# Reading a predicted interface on a DUF6429 domain, one trial at a time

The target is a DUF6429 domain-containing protein from Bacteria, and the binder is a minibinder.

Target sequence: MNYDEDKIDDYTLALLYLVTHGRHEGMGARACKGFDWDTLNRLHDKGYLSNPVGKAKSVGMTEEGFLKAKELFERYFAKEEDKIIPLPKFTPAARKRWEQVPEWARKEIVEAVWCTRCRIGVPLLLREGKMIGRSLVLRGTCKKCGSEVARVIEPADE

Starting binder sequence: NKIKAIRELKEDIRKISDKEDFIKELEDFFESEKDEIKSAKESLKEFAQNILDIAFTLFSSDPDSTLLEIRNAIMKMLRKNGLSLNQ

Every structure and every binding outcome described here was computed, not measured.

## Helix 3 over the target's strands

Trial 1 is F56L/L85K, tested against the starting design, which serves as the first reference. Predicted binding is much reduced. In the reference, F56 on the binder's third helix packs on the target's I132, V137 and V152, and its backbone hydrogen-bonds to R139. L85, in the loop near the binder's end, only brushes the target's E154. The model finds no trustworthy placement for the new pair, so the replacement contacts can't be read. Leucine is smaller than phenylalanine and has no ring, which may leave the greasy strand surface less well covered, but the trial doesn't separate the two mutations. The reference stays.

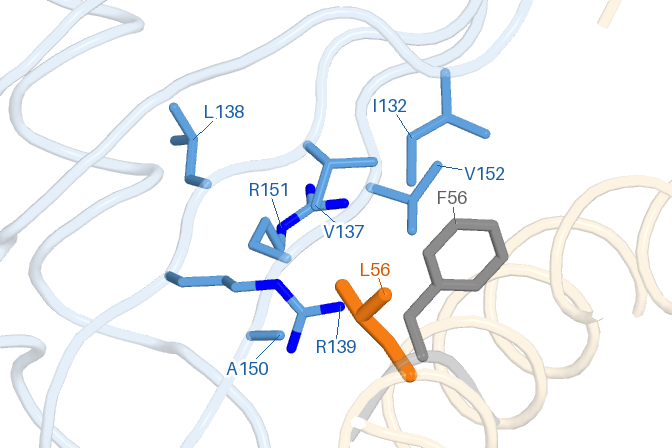
F56L beside the target's I132, V137, R139 and V152, with the old side chain gray, the new one orange and the target's residues blue. Dashes in these pictures mark polar contacts in a single prediction; the discussion ignores those that don't recur across predictions.

Trial 2 is D53F/I54H, also on helix 3, and it too scores far below the reference in predicted binding. D53 forms a salt bridge with the target's R151, packs on A150 and R151, and uses its side chain to hydrogen-bond to the backbone of V152. Its neighbor I54 packs on W114 and T116. Once again the mutated binder has no dependable predicted position. A likely factor is that phenylalanine can offer R151 neither a charge nor a side-chain hydrogen bond, though the histidine at 54 may share the blame. The reference is unchanged.

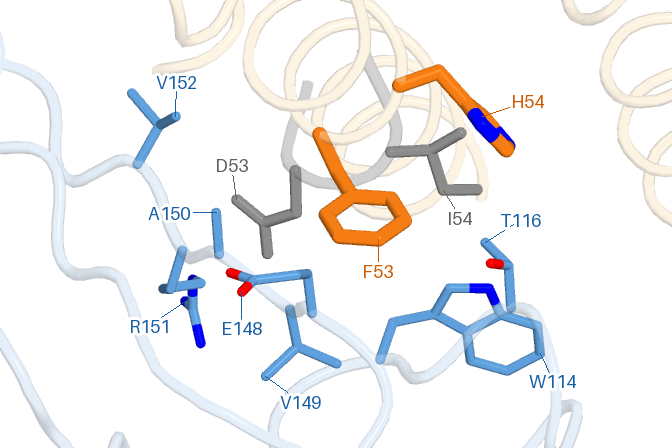
D53F and I54H near the target's W114, T116, A150, R151 and V152.

## Helices 2 and 4, and the binder's last loop

Trial 3 is F22N/A73E, one mutation on helix 2 and one on helix 4. Together they are predicted to be helpful, and this design becomes the new reference. Neither position touches the target steadily, before or after. The changes appear elsewhere: F29 on helix 2 now packs on W114, while K10 loses its packing there and E11 loses both its packing on R119 and its salt bridge with it. That mix of gains and losses doesn't explain the improvement, and nothing shows which mutation matters.

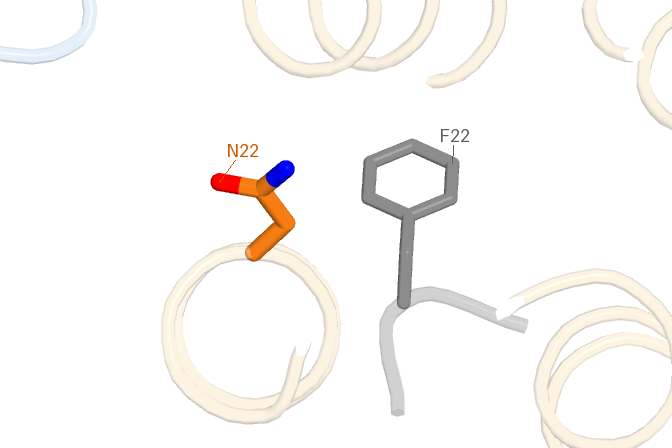
F22N, with the old binder laid onto the new pose and no target residue close enough to be drawn.

Trial 4 is F56Y/N86V. Predicted binding is reduced, so the reference stays. Y56 keeps everything F56 had: packing on I132, V137 and V152, and the backbone hydrogen bond to R139. N86, in the last loop, lightly touches the target's A156, and V86 has no steady contact. Elsewhere, Q49 loses its hydrogen bond to R151 and L68 its packing on G133. One possible reason is that tyrosine brings a polar hydroxyl to a ring that sits among hydrophobic side chains, but the valine could also contribute.

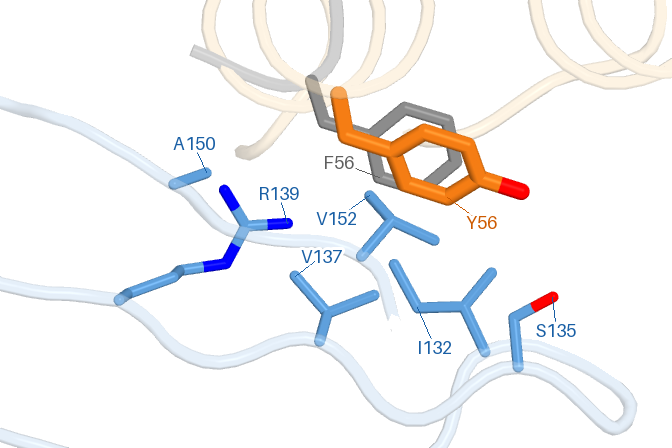
F56Y with the target's I132, V137, R139 and V152.

## Loops, and a return to helix 3

Trial 5 is E42Y/S61D, with both mutations in loops of the binder. Predicted binding is greatly improved, and the design is carried forward as the reference. Neither residue touches the target before or after the change. What does appear is a contact at the far end of the chain: N86 now packs on E154, and its side chain hydrogen-bonds to that residue's backbone. This may be part of the gain, but the contacts don't show how mutations at 42 or 61 would bring it about.

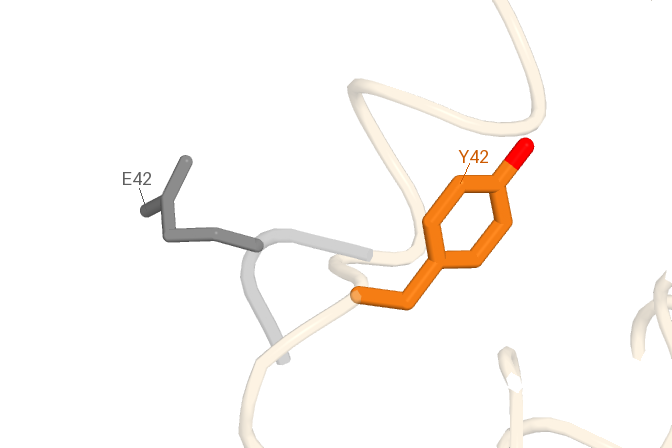
E42Y, with the old binder laid onto the new pose and no target residue near enough to be drawn.

Trial 6 is Q49P/F56W, and it is predicted to be very harmful. Q49 normally packs on R151, hydrogen-bonds to it, and also hydrogen-bonds to the backbone of V152, all with its side chain. F56 fills its usual place over I132, V137 and V152. With both replaced, no reliable pose emerges. Proline fits poorly within a helix and its side chain can't hydrogen-bond, which is a plausible cause. Tryptophan's larger bulk at 56 may matter as well. The reference holds.

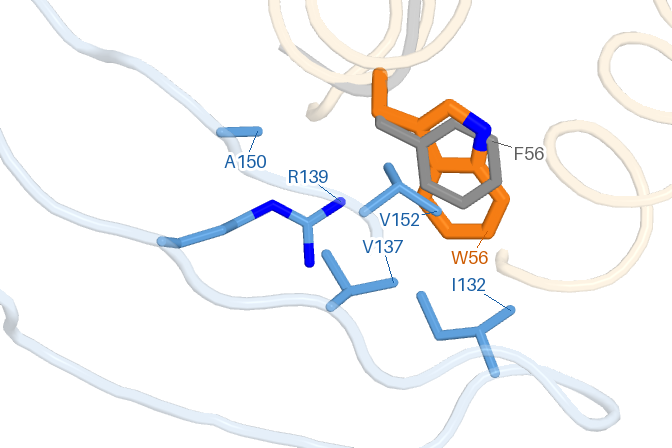
F56W against the target's I132, V137, R139, A150 and V152.

## The W114 edge

Trial 7 is E33K/D53N, and predicted binding is unchanged, so the reference stays. On helix 2, E33 only grazes W114, whereas K33 packs on it. On helix 3, N53 keeps all of the contacts D53 has in this reference: packing on A150 and R151, and a side-chain hydrogen bond to the backbone of V152. Asparagine is close to aspartate in size and can still hydrogen-bond, which suggests that the negative charge at 53 is not essential.

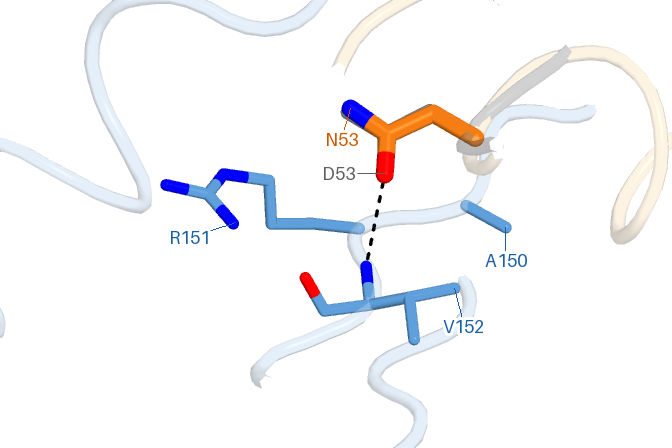
D53N beside the target's A150, R151 and V152.

Trial 8 is E33R/L85V. It scores level with the reference in predicted binding and is not carried forward. R33 packs on W114, as K33 did, and V85 packs on E154, where L85 made only slight contact. Both mutated positions therefore gain contact without any predicted benefit. A side chain resting on the target's surface need not add much, perhaps because the new contacts are offset by costs that a contact list doesn't show.

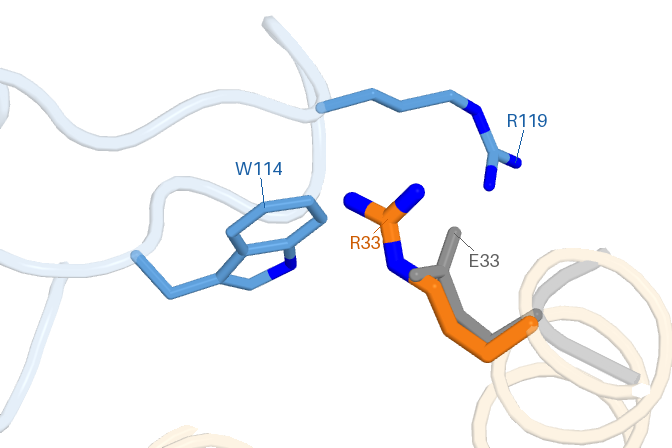
E33R near the target's W114 and R119, with the old binder laid onto the new pose.

Trial 9 is K10L/E33M, on helices 1 and 2. The pair is predicted to be helpful and becomes the new reference. The contacts give little reason why. Position 10 has no steady contact with either residue, M33 loses even the faint touch E33 had on W114, and N86 no longer packs on E154. Both mutations replace a charged side chain with a hydrophobic one, but whether that drives the result can't be told from the interface.

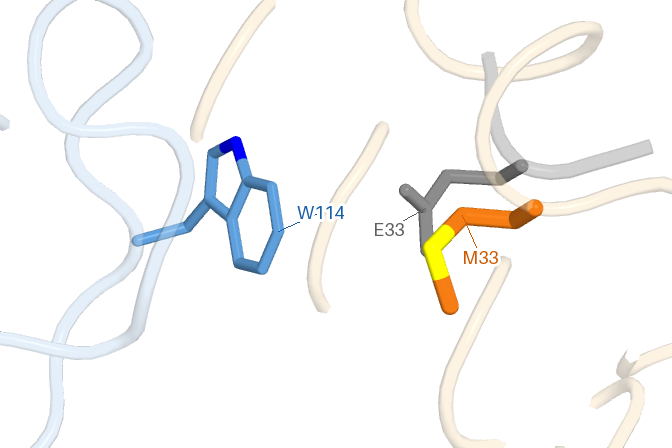
E33M and the target's W114.

## Helix 3 and the last loop, position by position

Trial 10 is F56V/N86H, and its predicted binding falls below the reference, which stays. V56 packs on V137, R139 and A150, but loses I132, V152 and the backbone hydrogen bond to R139. In this reference, N86 hydrogen-bonds through its side chain to the backbones of E154 and P155, packs on A156 and pairs backbone to backbone with E158. H86 keeps only packing on P155. Valine's small size probably leaves the strand surface less filled, while the loss of N86's contacts is a second candidate.

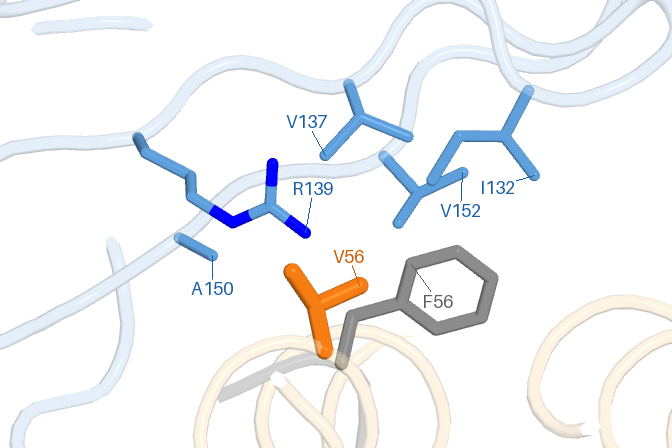
F56V with the target's I132, V137, R139, A150 and V152.

Trial 11 is L52M/F56L, and predicted binding is much reduced. M52 still packs on V152, just as L52 did. L56 keeps V137, V152 and the backbone hydrogen bond to R139 but no longer reaches I132. On helix 4, R71 and M75 both lose their packing on E154. The smaller, ringless side chain at 56 is the more visible change, although methionine hasn't been tested alone. The reference is kept.

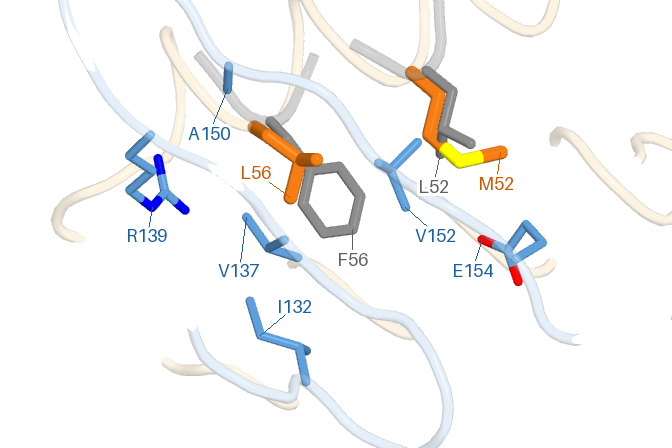
F56L and L52M near the target's I132, V137, R139, V152 and E154.

Trial 12 is D53S/F56Y, which is predicted to be very harmful. Y56 again holds every contact of F56. S53, however, loses its packing on A150 and R151, and its side-chain hydrogen bond moves from the backbone of V152 to that of A150. N50 gains packing on W114, evidently without making up the difference. Serine is shorter than aspartate, which may be why it loses its hold on R151. The reference stays in place.

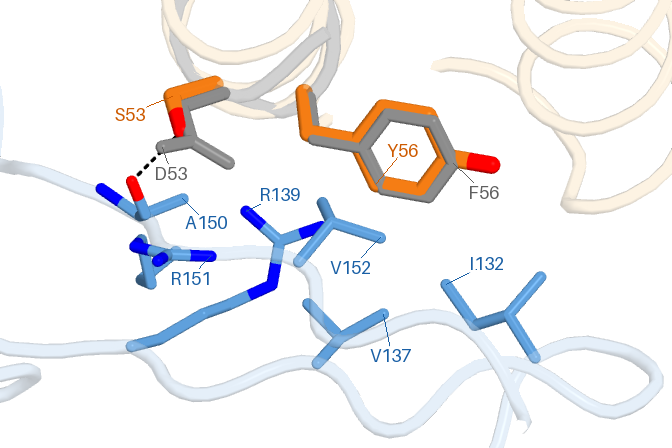
F56Y and D53S around the target's I132, V137, A150, R151 and V152.

Trial 13 is L52N/I54V, and it scores below the reference in predicted binding. N52 keeps its packing on V152 and adds a hydrogen bond to E154. V54 still packs on W114 and T116. On paper nothing is lost, so the contacts don't account for the drop. A polar side chain against V152, or a smaller one against W114, may simply be a poorer match. The reference remains.

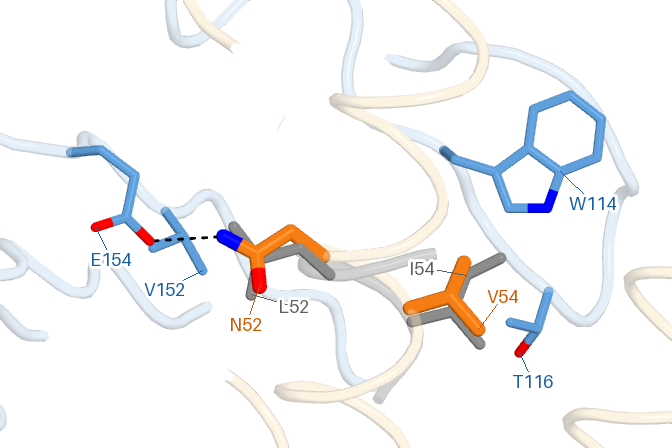
I54V and L52N beside the target's W114, T116, V152 and E154.

## Where helices 3 and 4 meet the target

Trial 14 is S60Y/R71H, and predicted binding is reduced. Position 60, in a loop, only grazes R139 with either residue. R71, on helix 4, forms salt bridges with the target's E154 and E158. H71 still packs on E154 and hydrogen-bonds to it and to S135, but the salt bridges are gone. Histidine is usually uncharged near neutral pH, so it is probably a weaker partner for two acids. T57 gains packing on V149 and L68 loses G133. The reference doesn't change.

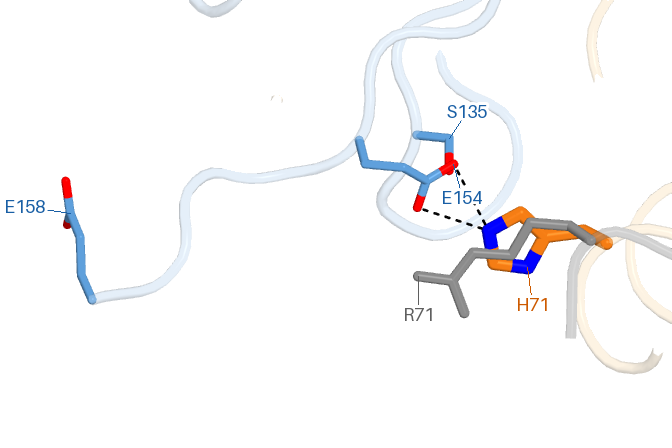
R71H with the target's S135, E154 and E158.

Trial 15 is L52Q/D53S, predicted to be strongly harmful. Q52 packs on V152 and hydrogen-bonds to E154, much as N52 did. S53 repeats its earlier pattern, losing A150 and R151 and hydrogen-bonding to the backbone of A150 instead of V152. Q49 also loses its hydrogen bond to the backbone of V152, and I54 its packing on T116, while N50 gains W114. Serine's short reach is again a reasonable suspect, with glutamine a possible accomplice. The reference stands.

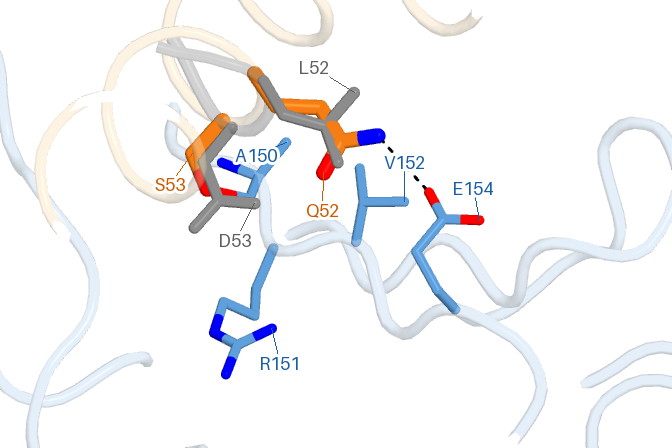
D53S and L52Q near the target's A150, R151, V152 and E154.

Trial 16 is L67V/R71I on helix 4, and predicted binding drops far below the reference, which is retained. L67 makes only light contact with I132 and R139, while R71 has its salt bridges to E154 and E158. The altered binder can't be placed with any assurance. Isoleucine has no charge to offer the two acids, which probably hurts, though L67V was changed at the same time.

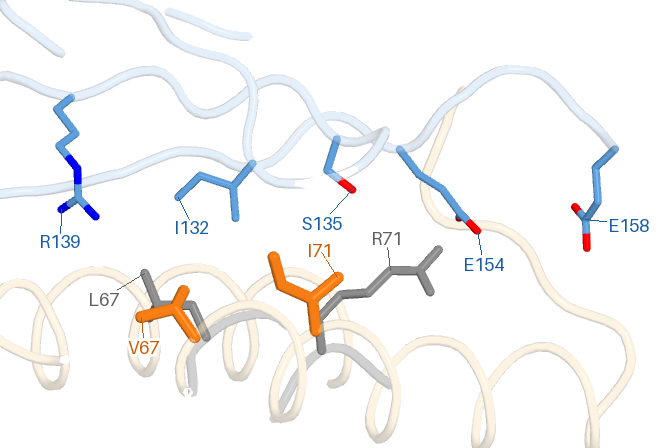
R71I and L67V beside the target's I132, R139, E154 and E158.

Trial 17 is I54E/D64N, and it is predicted to be harmful. E54 keeps packing on T116 and hydrogen-bonds to it, but loses W114. N64, on helix 4, still packs on I132 but gives up the salt bridge that D64 makes with K130. New packing appears from F29 on T116, and from M33 and N50 on W114. A charged side chain is a poor match for tryptophan's broad hydrophobic surface, and the lost salt bridge may add to the harm. The reference is kept.

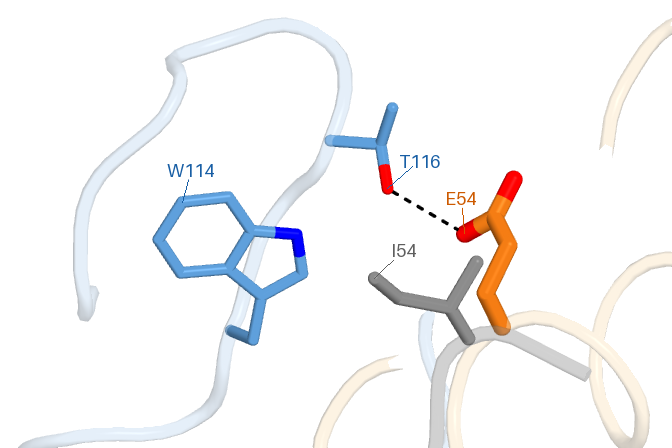
I54E and the target's W114 and T116.

Trial 18 is I51L/D53S, and predicted binding is much reduced. Position 51 has no steady target contact with either residue. S53 once more gives up A150 and R151 and hydrogen-bonds to the backbone of A150 rather than V152. N50 gains W114, and N86 loses its hydrogen bond to the backbone of P155. The short serine is the likelier cause, since it is the mutation that directly changes the interface. The reference stays.

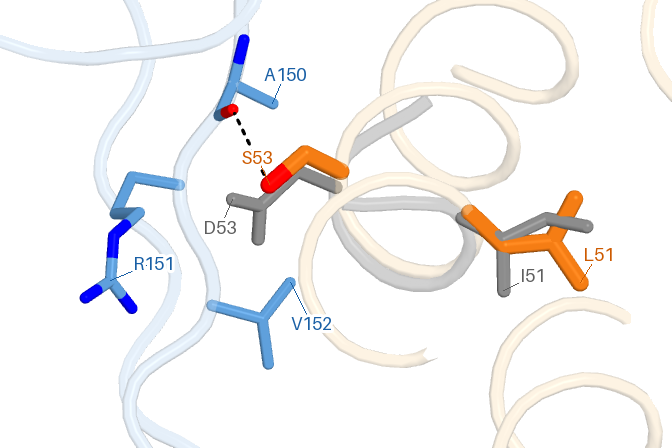
D53S and I51L near the target's A150, R151 and V152.

## The final design

The best design is the one from trial 9. It carries F22N/A73E, E42Y/S61D and K10L/E33M, its predicted binding is far above that of the starting design, and its predicted interface is confident.

Final binder sequence: NKIKAIRELLEDIRKISDKEDNIKELEDFFESMKDEIKSAKYSLKEFAQNILDIAFTLFSDDPDSTLLEIRNEIMKMLRKNGLSLNQ

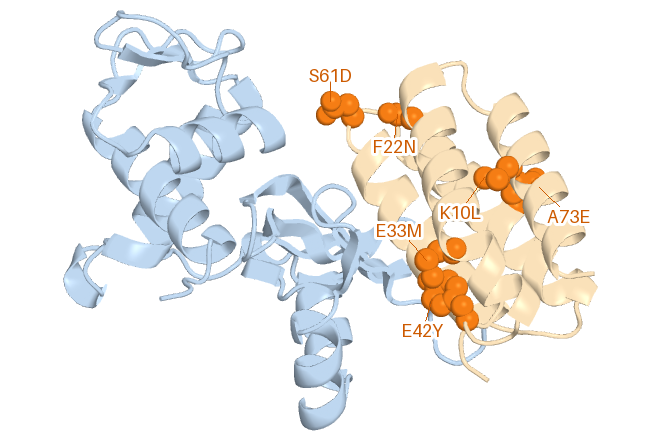
The whole final complex, with the target pale blue, the binder pale orange and the side chains that differ from the start shown as orange spheres.

## What this target wants from a binder

The predictions favor a phenylalanine at 56, over the target's I132, V137 and V152. Leucine, valine, tyrosine and tryptophan all come with lower predicted binding, although each was tested alongside another mutation. Tyrosine shows that keeping the same contacts is not enough.

At 53, they favor a side chain that can pack on R151 and hydrogen-bond to the backbone of V152. Aspartate does this, and asparagine appears equivalent. Serine is best avoided: it fares badly with three different partners. Q49 works on the same strand, and proline there is a poor bet.

Beside W114 and T116, a hydrophobic residue such as I54 looks best, and L52 suits V152. Polar replacements at either position accompany losses, but never in isolation. More contact with W114 from position 33 brings no predicted gain.

On helix 4, the target's acidic E154 and E158 call for a positive charge, which R71 supplies, while D64 answers the positive K130. At the binder's end, N86 reaches the backbones of E154 and P155, and both replacements tried there coincide with weaker predictions.

Finally, every improvement came from paired mutations at positions with little or no target contact. The predictions favor leaving the core contacts alone and exploring around them, even when the contacts can't say why it helps.